# An antibody Fv against the KBTBD12 BTB domain

Target, the BTB domain of human Kelch repeat and BTB domain-containing protein 12: IDVVLTAEGEKFPCHRLVLAAFSPYFKAMFTCGLLECNQREVILYDITAESVSVLLNYMYNAALEINN

Starting Fv: VH: QVQLVQSGAEVKKPGASVKVSCKAFGYTFTRYLIHWVRQAPGQGLEWVGWIIPNNGNTNYAQKFQGRVTMTRDTSISTAYMELSRLRSDDTAVYYCARAEILFLSFDIWGQGTMVTVSS VL: DIQMTQSPSSVSASVGDRVTIACRASESVGIFLNWYQQRPGKAPQLLIYAASILASGVPSRFSGSGSGTDFTLTINSLQPEDFATYYCQQSFDYPLTFGGGTKLEIK

Predicted complex (target, then binder):
């Protein structure tokens, strides 16, 4: 756990590598300079906690499939 | 109410530059990405790039690299796209759009700015 | 670049019909697929994001499905105001790319 997504006050502990592998925004964010790569919390505005859960479930299941 | 309002239509000669503005209303400008998308007359949509208003970082489609510059002024909640060395196939409506960061879906679009490049 | 292919390029249908529009990506985009409606002379409007989630204010007659490379937009019980061009857009990898569009004509 090295980053937290926050939506509607709910916190979602995540891994930067998983986000970068499956999210085009986080790919760009986490491959930039050191200052931008040090963000520990990402606040998501106008995004429901349910939508974040759907995304994370997809991303982590896709990561498991790659290991098979 | 949430909206993006763009600068007016431009007519330019080949070789000139154009700078289109996009002013945000009704939301916190620095919390969302601004993308630029263009549409040539009678054609589909083409992504030009995005800017992160909070820090000014940009990502341009390769075909525009070297000709496009995206900037912003957070004090007036305004994004800009400048396209240089214009040619006739740059004639298009240029849209700015707000995107949320997870899905990069464009939930708010400006009204579009027609840029016509003709000799 | 990920190419997005839409089919059909145009469709003519009657009010009340069910219309299905397909979008195929040249490589997997997971669930990173958005749909837009563009009425003549207007900016596009978001209909669906994440392949299947309706955007706020979009009527329930619109639905999206699919993941990976094959996606479908369905309009149940077509209404006169649905005359427009529909675009899919992948948001998985840069550059972000759109399908060529599907023009829906109401008879």
């Amino acid at each position: 756990i090295d980053v937290v997504l926050t939506a509607e006050g709910e916190k979602f502990p995540c891994h930067r590598l998983v986000l970068a592998a499956f999210s085009p925004y986080f790919k760009a964010m986490f491959t930039c300079g050191l200052l931008e790569c040090n963000q520990r919390e990402v606040i998501l505005y106008d995004i429901t906690a349910e939508s974040v859960s759907v995304l994370l479930n997809y991303m982590y299941n896709a990561a498991l499939e790659i290991n098979n | 109410q949430v909206q993006l309002v763009q600068s007016g239509a431009e007519v330019k000669k080949p070789g000139a530059s154009v700078k289109v503005s996009c002013k945000a209303f009704g939301y916190t400008f620095t919390r969302y990405l601004i993308h630029w998308v263009r549409q040539a007359p009678g054609q589909g949509l083409e992504w030009v790039g995005w800017i992160i208003p909070n820090n000014g970082n940009t990502n341009y489609a390769q075909k525009f690299q070297g000709r496009v510059t995206m900037t912003r002024d957070t004090s007036i909640s305004t994004a800009y796209m400048e396209l240089s060395r214009l040619r006739s196939d740059d004639t298009a409506v240029y849209y700015c759009a707000r995107a949320e960061i997870l899905f990069l879906s464009f939930d708010i679009w400006g009204q579009g700015t027609m840029v016509t490049v003709s000799s | 670049d990920i190419q997005m292919t839409q089919s059909p390029s145009s469709v003519s249908a009657s009010v009340g019909d069910r219309v299905t529009i397909a979008c195929r990506a040249s490589e997997s985009v997971g669930i990173f697929l958005n749909w837009y409606q563009q009425r003549p002379g207007k900016a596009p409007q978001l209909l669906i994001y994440a392949a299947s989630i309706l955007a706020s204010g979009v009527p329930s007659r619109f639905s999206g499905s699919g993941s990976g490379t094959d996606f479908t937009l369905t309009i149940n019980s077509l209404q006169p105001e649905d005359f427009a061009t529909y675009y899919c857009q992948q948001s998985f990898d840069y550059p972000l790319t759109f399908g060529g569009g599907t023009k829906l004509e109401i008879k």

The site spans two helical stretches of the target, around Y25 and L55, and the strand and loop from L44 to I47. The antibody's CDR-H3 lies across the middle, with CDR-H1 beside target Y45 and D46, CDR-H2 and CDR-L3 along the Y25 helix, and CDR-L1 against F22, L55 and Y58.

Antibody residues are labelled heavy or light and numbered sequentially along each chain. Each round modifies the current lead, initially the starting Fv, and is compared with it. All structures and binding outcomes are a computer model's predictions, not measurements.

## The base of CDR-H3 and neighbouring loops

Round 1 makes the swap heavy R98A, and the ranking is essentially unchanged. The arginine only grazes target D46, and alanine has no lasting contact, while light Y94 gains a hydrogen bond to the backbone of target Y25. The positive charge seems to contribute little in this design.

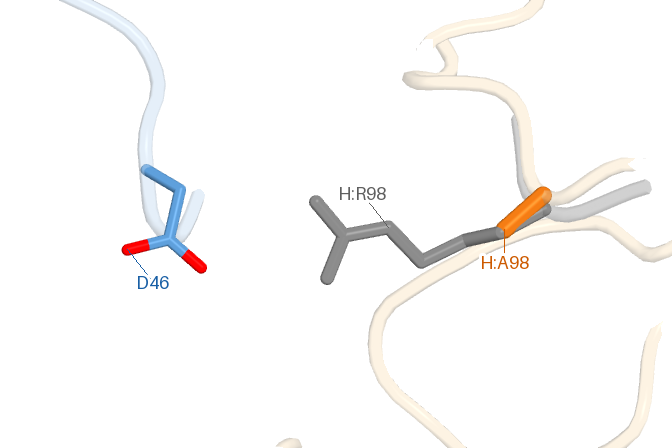
Heavy R98A beside target D46, with the old side chain gray, the new one orange and the target blue. Only one of the repeated predictions is pictured each time, with dashes for its possible hydrogen bonds; some don't hold up in repeat predictions, and the text doesn't count them.

Round 2 combines heavy R31W and heavy I52R, with little change in predicted affinity. In the current lead, heavy R31 rests on target Y45 and heavy I52 brushes target Y25. The variant cannot be placed reliably on the target, so the roles of the new side chains are unknown.

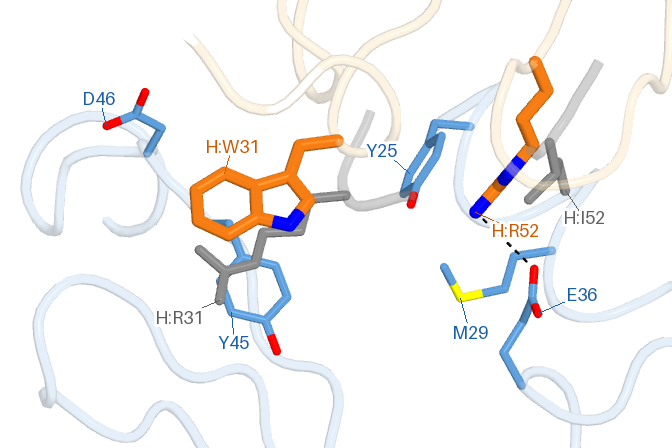
Heavy R31W and I52R with target Y25, M29, E36, Y45 and D46.

In round 3, heavy R31W with heavy E100I ranks about level with the current lead. The original residues lie against target Y45 and I47, respectively. Isoleucine might seem a natural partner for the nonpolar I47, but the modelled arrangement is too uncertain to show whether they meet.

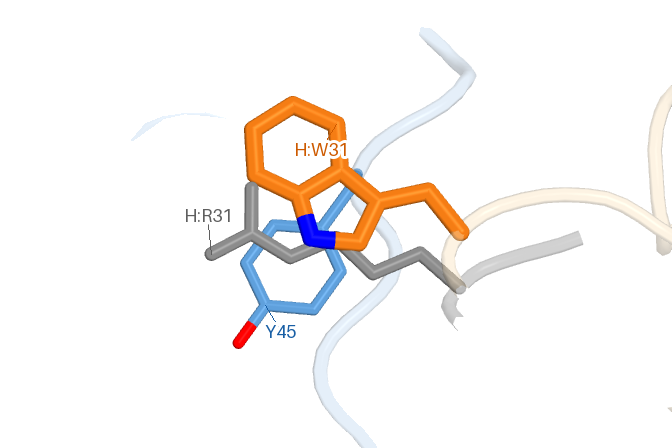
Heavy R31W beside target Y45.

Round 4 tests light F92Y, which leaves predicted affinity much as it was. The backbone hydrogen bond from light F92 to target K27 gives way to glancing contact with P24 and K27. Elsewhere, heavy Y32 meets target Y45 and light I53 meets target V54, so gains and losses may cancel.

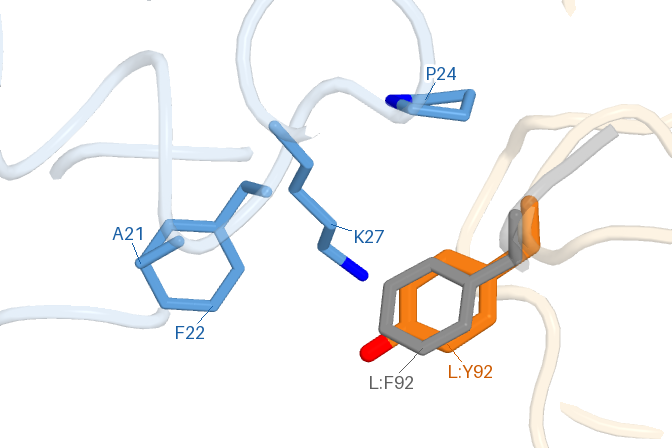
Light F92Y with target A21, F22, P24 and K27.

## The tip of CDR-H3 and the Y25 helix

Heavy R31I and heavy I101F, in round 5, are together predicted to destabilize the complex. Heavy R31 normally contacts target Y45, while heavy I101 sits against target Y25 and L44. A phenyl ring may be too bulky there, but the variant has no dependable structure and neither swap is tested alone.

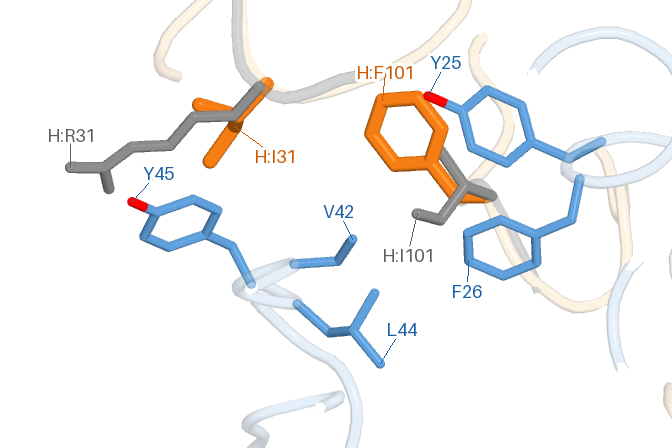
Heavy I101F and R31I with target Y25, F26, V42, L44 and Y45.

Round 6 pairs heavy N57R with heavy L102F and ranks worse. Heavy N57 only skims target E36, whereas heavy L102 nestles among target L44, I47, V52 and L55. This hydrophobic pocket may fit leucine better than a rigid ring, although the uncertain placement of the variant leaves either swap as a possible cause.

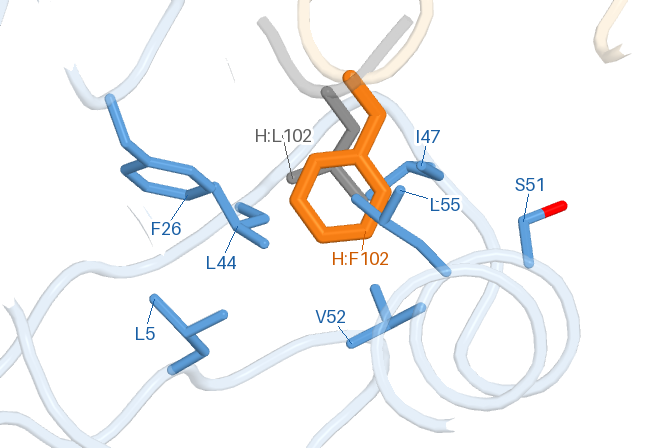
Heavy L102F among target residues including F26, L44, I47, V52 and L55.

Round 7 introduces heavy N57M and light Y94L, and predicted affinity increases greatly. Where asparagine hardly reached target E36, methionine lies against target A28 and C32, small side chains that suit its flexible, nonpolar one. Light L94 keeps contact with target P24 but gives up the tyrosine's hydrogen bond to that backbone, and heavy W50 now meets P24 too. Better hydrophobic coverage of this region is a likely explanation, though the credit cannot be divided. Both swaps enter the current lead.

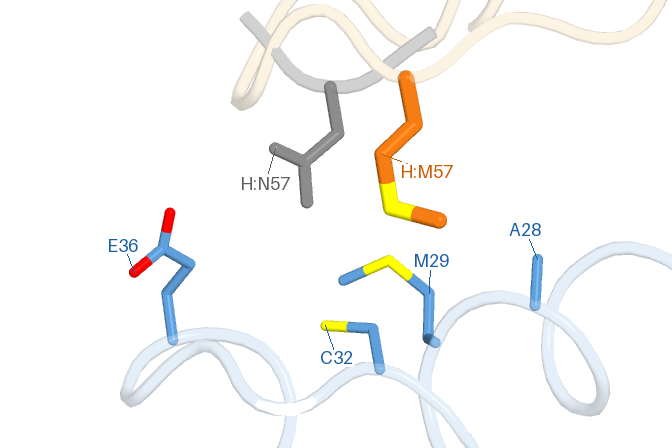
Heavy N57M with target A28, M29, C32 and E36.

## The target segment from L44 to I47

In round 8, heavy I101P and light I31L make no appreciable difference to the ranking. Proline keeps target Y25 but loses L44, and leucine keeps target Y58 but loses L55. A new hydrogen bond from heavy R31 to target Y45 may help compensate, although heavy D107 also approaches the like-charged target D46. Neither swap is kept.

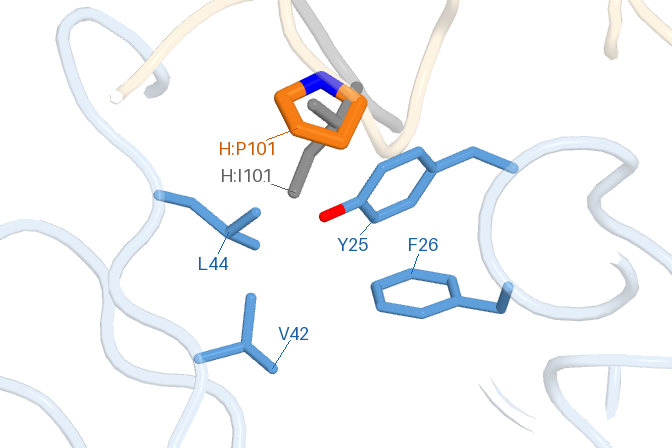
Heavy I101P with target Y25, F26, V42 and L44.

Round 9 tries heavy R31H with heavy I101V, and predicted affinity holds steady. Histidine takes over the contact with target Y45, while the shorter valine reaches target Y25 but not L44. Other contacts are traded, with light F92 replacing light F32 against target F22, for example. The current lead stays.

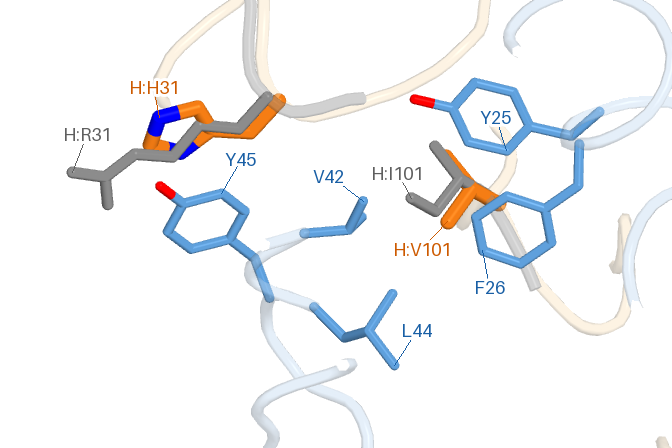
Heavy I101V and R31H with target Y25, F26, V42, L44 and Y45.

Heavy E100D, alone in round 10, is predicted to stabilize the complex and is carried forward. Glutamate and aspartate both lie against target I47, so the contacts do not explain the gain. The swap keeps the charge while removing a methylene group, and the shorter, less flexible side chain may simply be easier to accommodate.

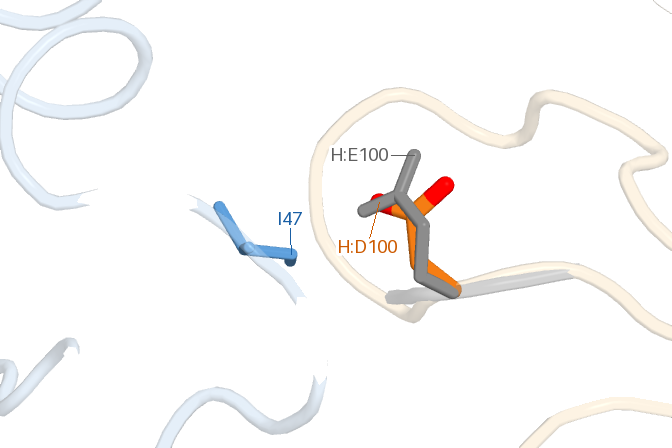
Heavy E100D beside target I47.

Round 11 tests heavy R31H by itself, and the design ranks about the same. Histidine rests on target Y45 as arginine did. Heavy Y32 adds a hydrogen bond to the Y45 backbone and heavy L102 reaches target F26 and L44, without evident benefit. The swap is not retained.

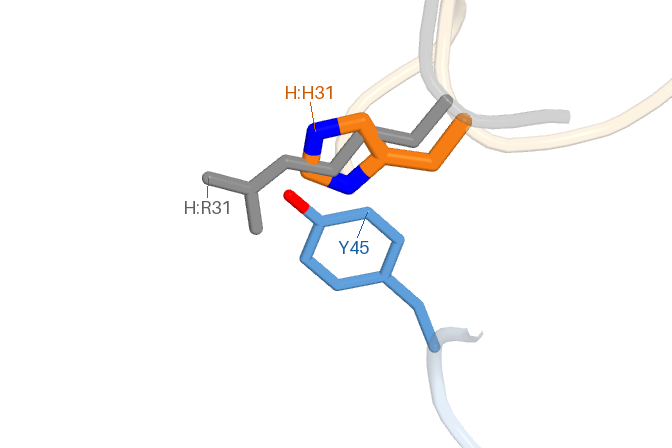
Heavy R31H beside target Y45.

Round 12 applies heavy I101P and light I31L to the current lead, and predicted affinity decreases. Proline preserves the contacts with target Y25 and L44, but light L31 only brushes V54, L55 and Y58, where isoleucine sat firmly on the latter two. Heavy L102 also loses target I47. This looser fit may outweigh new hydrogen bonds to target Y45 and E36. The same pair was neutral before heavy E100D, which suggests that its effect depends on the surrounding sequence.

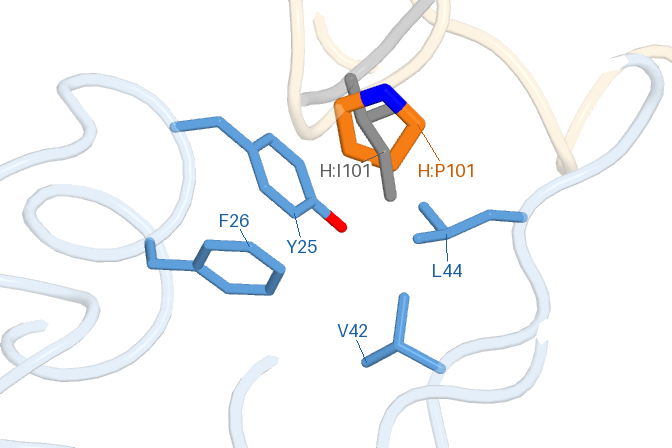
Heavy I101P near target Y25, F26, V42 and L44.

With heavy R31H and heavy S105L, round 13 ranks slightly better and becomes the current lead. Histidine keeps the contact with target Y45 and adds a hydrogen bond to it. Heavy N55 meets target E36, and heavy L102 trades target I47 for L44. Neither serine nor leucine at heavy 105 contacts the target consistently. Since R31H alone was neutral on the same lead, S105L probably helps indirectly, perhaps by adjusting the shape of CDR-H3.

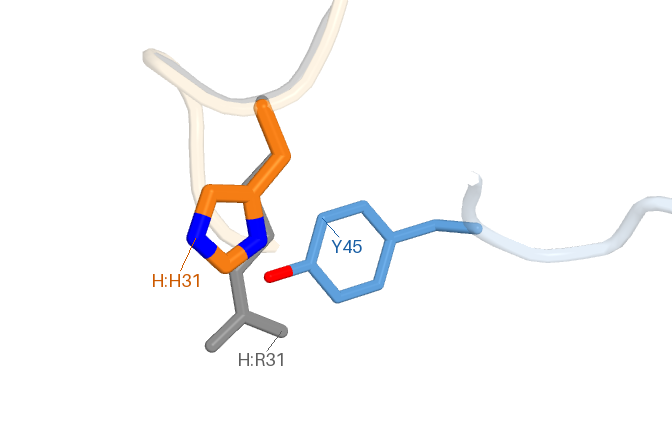
Heavy R31H next to target Y45.

Round 14 makes the swaps heavy Y32H and heavy I101V, and predicted affinity increases. Heavy Y32 touched target Y45 and hydrogen-bonded to D46, whereas histidine lies against both and bonds to the Y45 backbone. Valine keeps target Y25 and releases L44, while heavy L102 regains target I47 and light I53 reaches target V54. The smaller side chains may let the loops seat more closely, though neither swap is isolated. Both are carried forward.

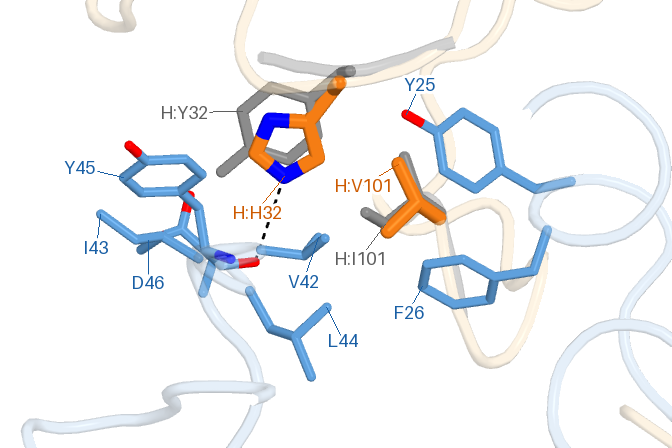
Heavy I101V and Y32H with target residues including Y25, L44, Y45 and D46.

## The flanking helices and the Y45 loop

Round 15 combines heavy I52D with heavy D100N and ranks far worse. Heavy D52 stays against target Y25 and adds a hydrogen bond, but placing a charge in nonpolar surroundings probably carries a desolvation cost. Heavy N100 leaves target I47 to bond with the Y45 backbone, while heavy H31 and H32 lose their bonds to Y45. Heavy M57 also shifts from target C32 to Y25 and M29. Either swap could contribute to the drop.

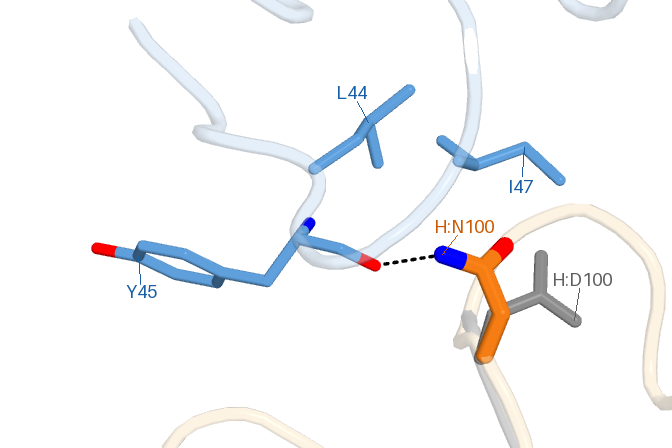
Heavy D100N with target L44, Y45 and I47.

In round 16, heavy I52D with light F92L is predicted to destabilize the complex. Aspartate again adds a hydrogen bond to target Y25, and leucine keeps the phenylalanine's contact with target F22. In the centre, however, heavy D100 loses target I47 and heavy L102 loses I47 and V52. Its presence in both this round and round 15 casts suspicion on I52D, without proving it responsible.

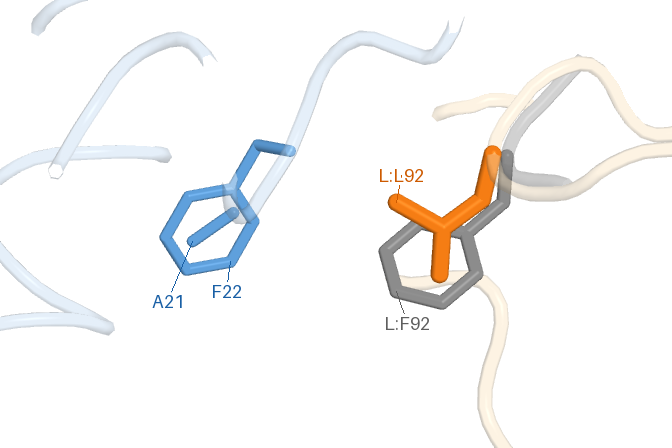
Light F92L with target A21 and F22.

Round 17 brings in heavy F103L and light I31M, and predicted affinity decreases. Heavy F103 spans target I47, S51, V52 and L55, of which leucine reaches only L55. Methionine keeps target L55 and Y58 and adds V54, but heavy H32 comes away from target Y45 and heavy L102 from L44. Losing the broad aromatic surface is a plausible cause, though the swaps are not separated.

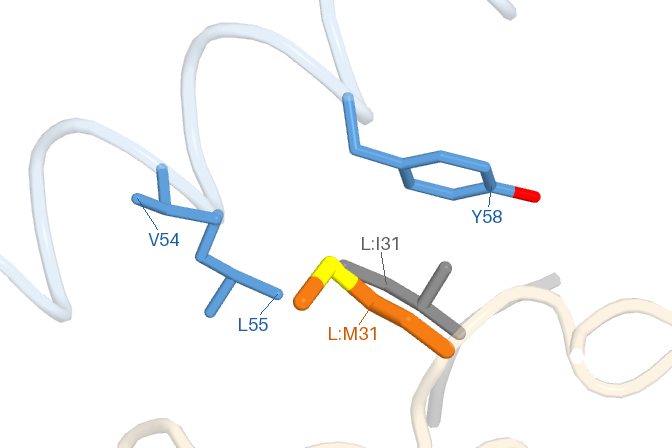
Light I31M with target V54, L55 and Y58.

Heavy F29L and heavy D100N, in round 18, give a design that ranks worse. Heavy 29 makes no sustained target contact before or after, and asparagine touches target I47 as aspartate did. Yet heavy H31 and H32 again lose their hydrogen bonds to target Y45, and heavy L102 loses L44. The charge at heavy 100 may help organize this region, or heavy F29 may support CDR-H1 from within.

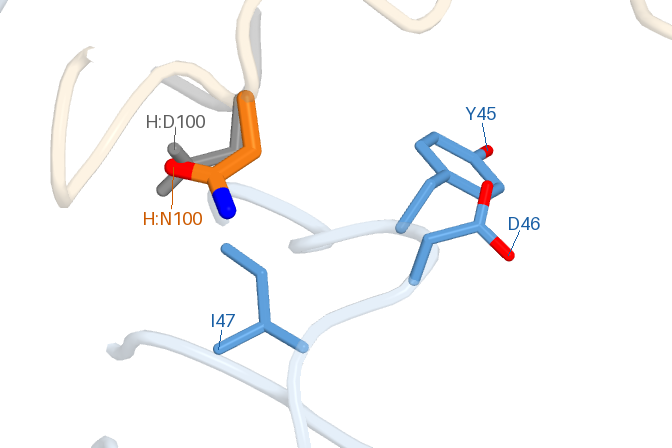
Heavy D100N with target Y45, D46 and I47.

Round 19 makes the single swap heavy D100L, which is predicted to destabilize the complex. Leucine touches target D46 as well as I47, and heavy N55 gains a hydrogen bond to target E36. However, heavy H31 and H32 lose their bonds to target Y45, and heavy L102 loses I47. Those histidine bonds vanish in every variant that replaces heavy D100, suggesting that aspartate supports its neighbours in a way that extra nonpolar contact cannot replace.

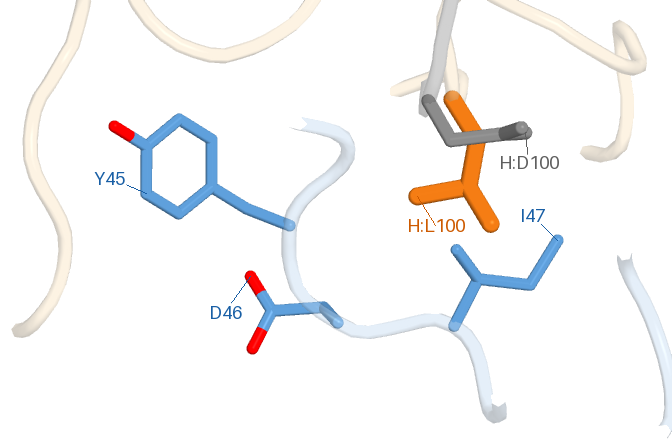
Heavy D100L with target Y45, D46 and I47.

## The interface as a whole

The best design is that of round 14, which ranks far better than the starting Fv and has a confidently predicted interface. It carries heavy R31H, Y32H, N57M, E100D, I101V and S105L, together with light Y94L.

Final Fv: VH: QVQLVQSGAEVKKPGASVKVSCKAFGYTFTHHLIHWVRQAPGQGLEWVGWIIPNNGMTNYAQKFQGRVTMTRDTSISTAYMELSRLRSDDTAVYYCARADVLFLLFDIWGQGTMVTVSS VL: DIQMTQSPSSVSASVGDRVTIACRASESVGIFLNWYQQRPGKAPQLLIYAASILASGVPSRFSGSGSGTDFTLTINSLQPEDFATYYCQQSFDLPLTFGGGTKLEIK

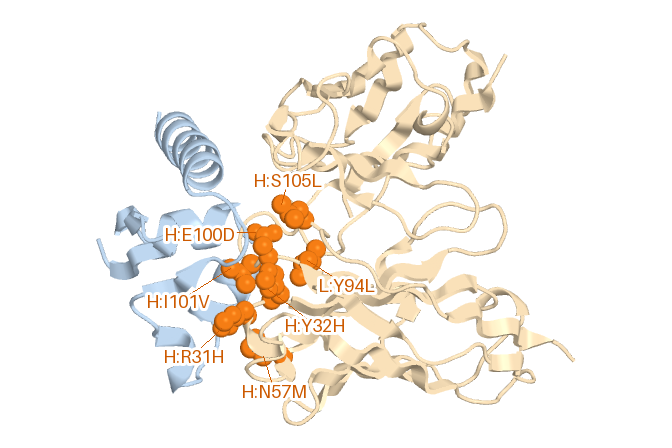
The whole final complex, with the target pale blue, the binder pale orange and side chains that differ from the start as orange spheres.

The predictions favor a hydrophobic centre, with leucine at heavy 102 among target L44, I47, V52 and L55, and phenylalanine at heavy 103 spread over the adjoining helix. Light I31 and F32 extend this surface to target Y58 and F22. Along the Y25 helix they favor nonpolar side chains: methionine at heavy 57 against target A28 and C32 and leucine at light 94 against P24, which together bring the largest gain, with heavy I52 and a compact valine or isoleucine at heavy 101 against Y25.

At target Y45 and D46, the preference is for a polar arrangement, with histidines at heavy 31 and 32 hydrogen-bonding to Y45 and aspartate at heavy 100, where single swaps place it above both glutamate and leucine. Heavy R98 forms a salt bridge with target D46 in the final model, although it is dispensable in the starting one.

The clearest change to avoid is replacing heavy D100. On the weaker evidence of paired swaps, the predictions also disfavor phenylalanine at heavy 101 or 102, a smaller side chain at heavy 103, and aspartate at heavy 52. They do not favor an added hydrogen bond or contact that comes at the expense of the central packing and the bonds to target Y45.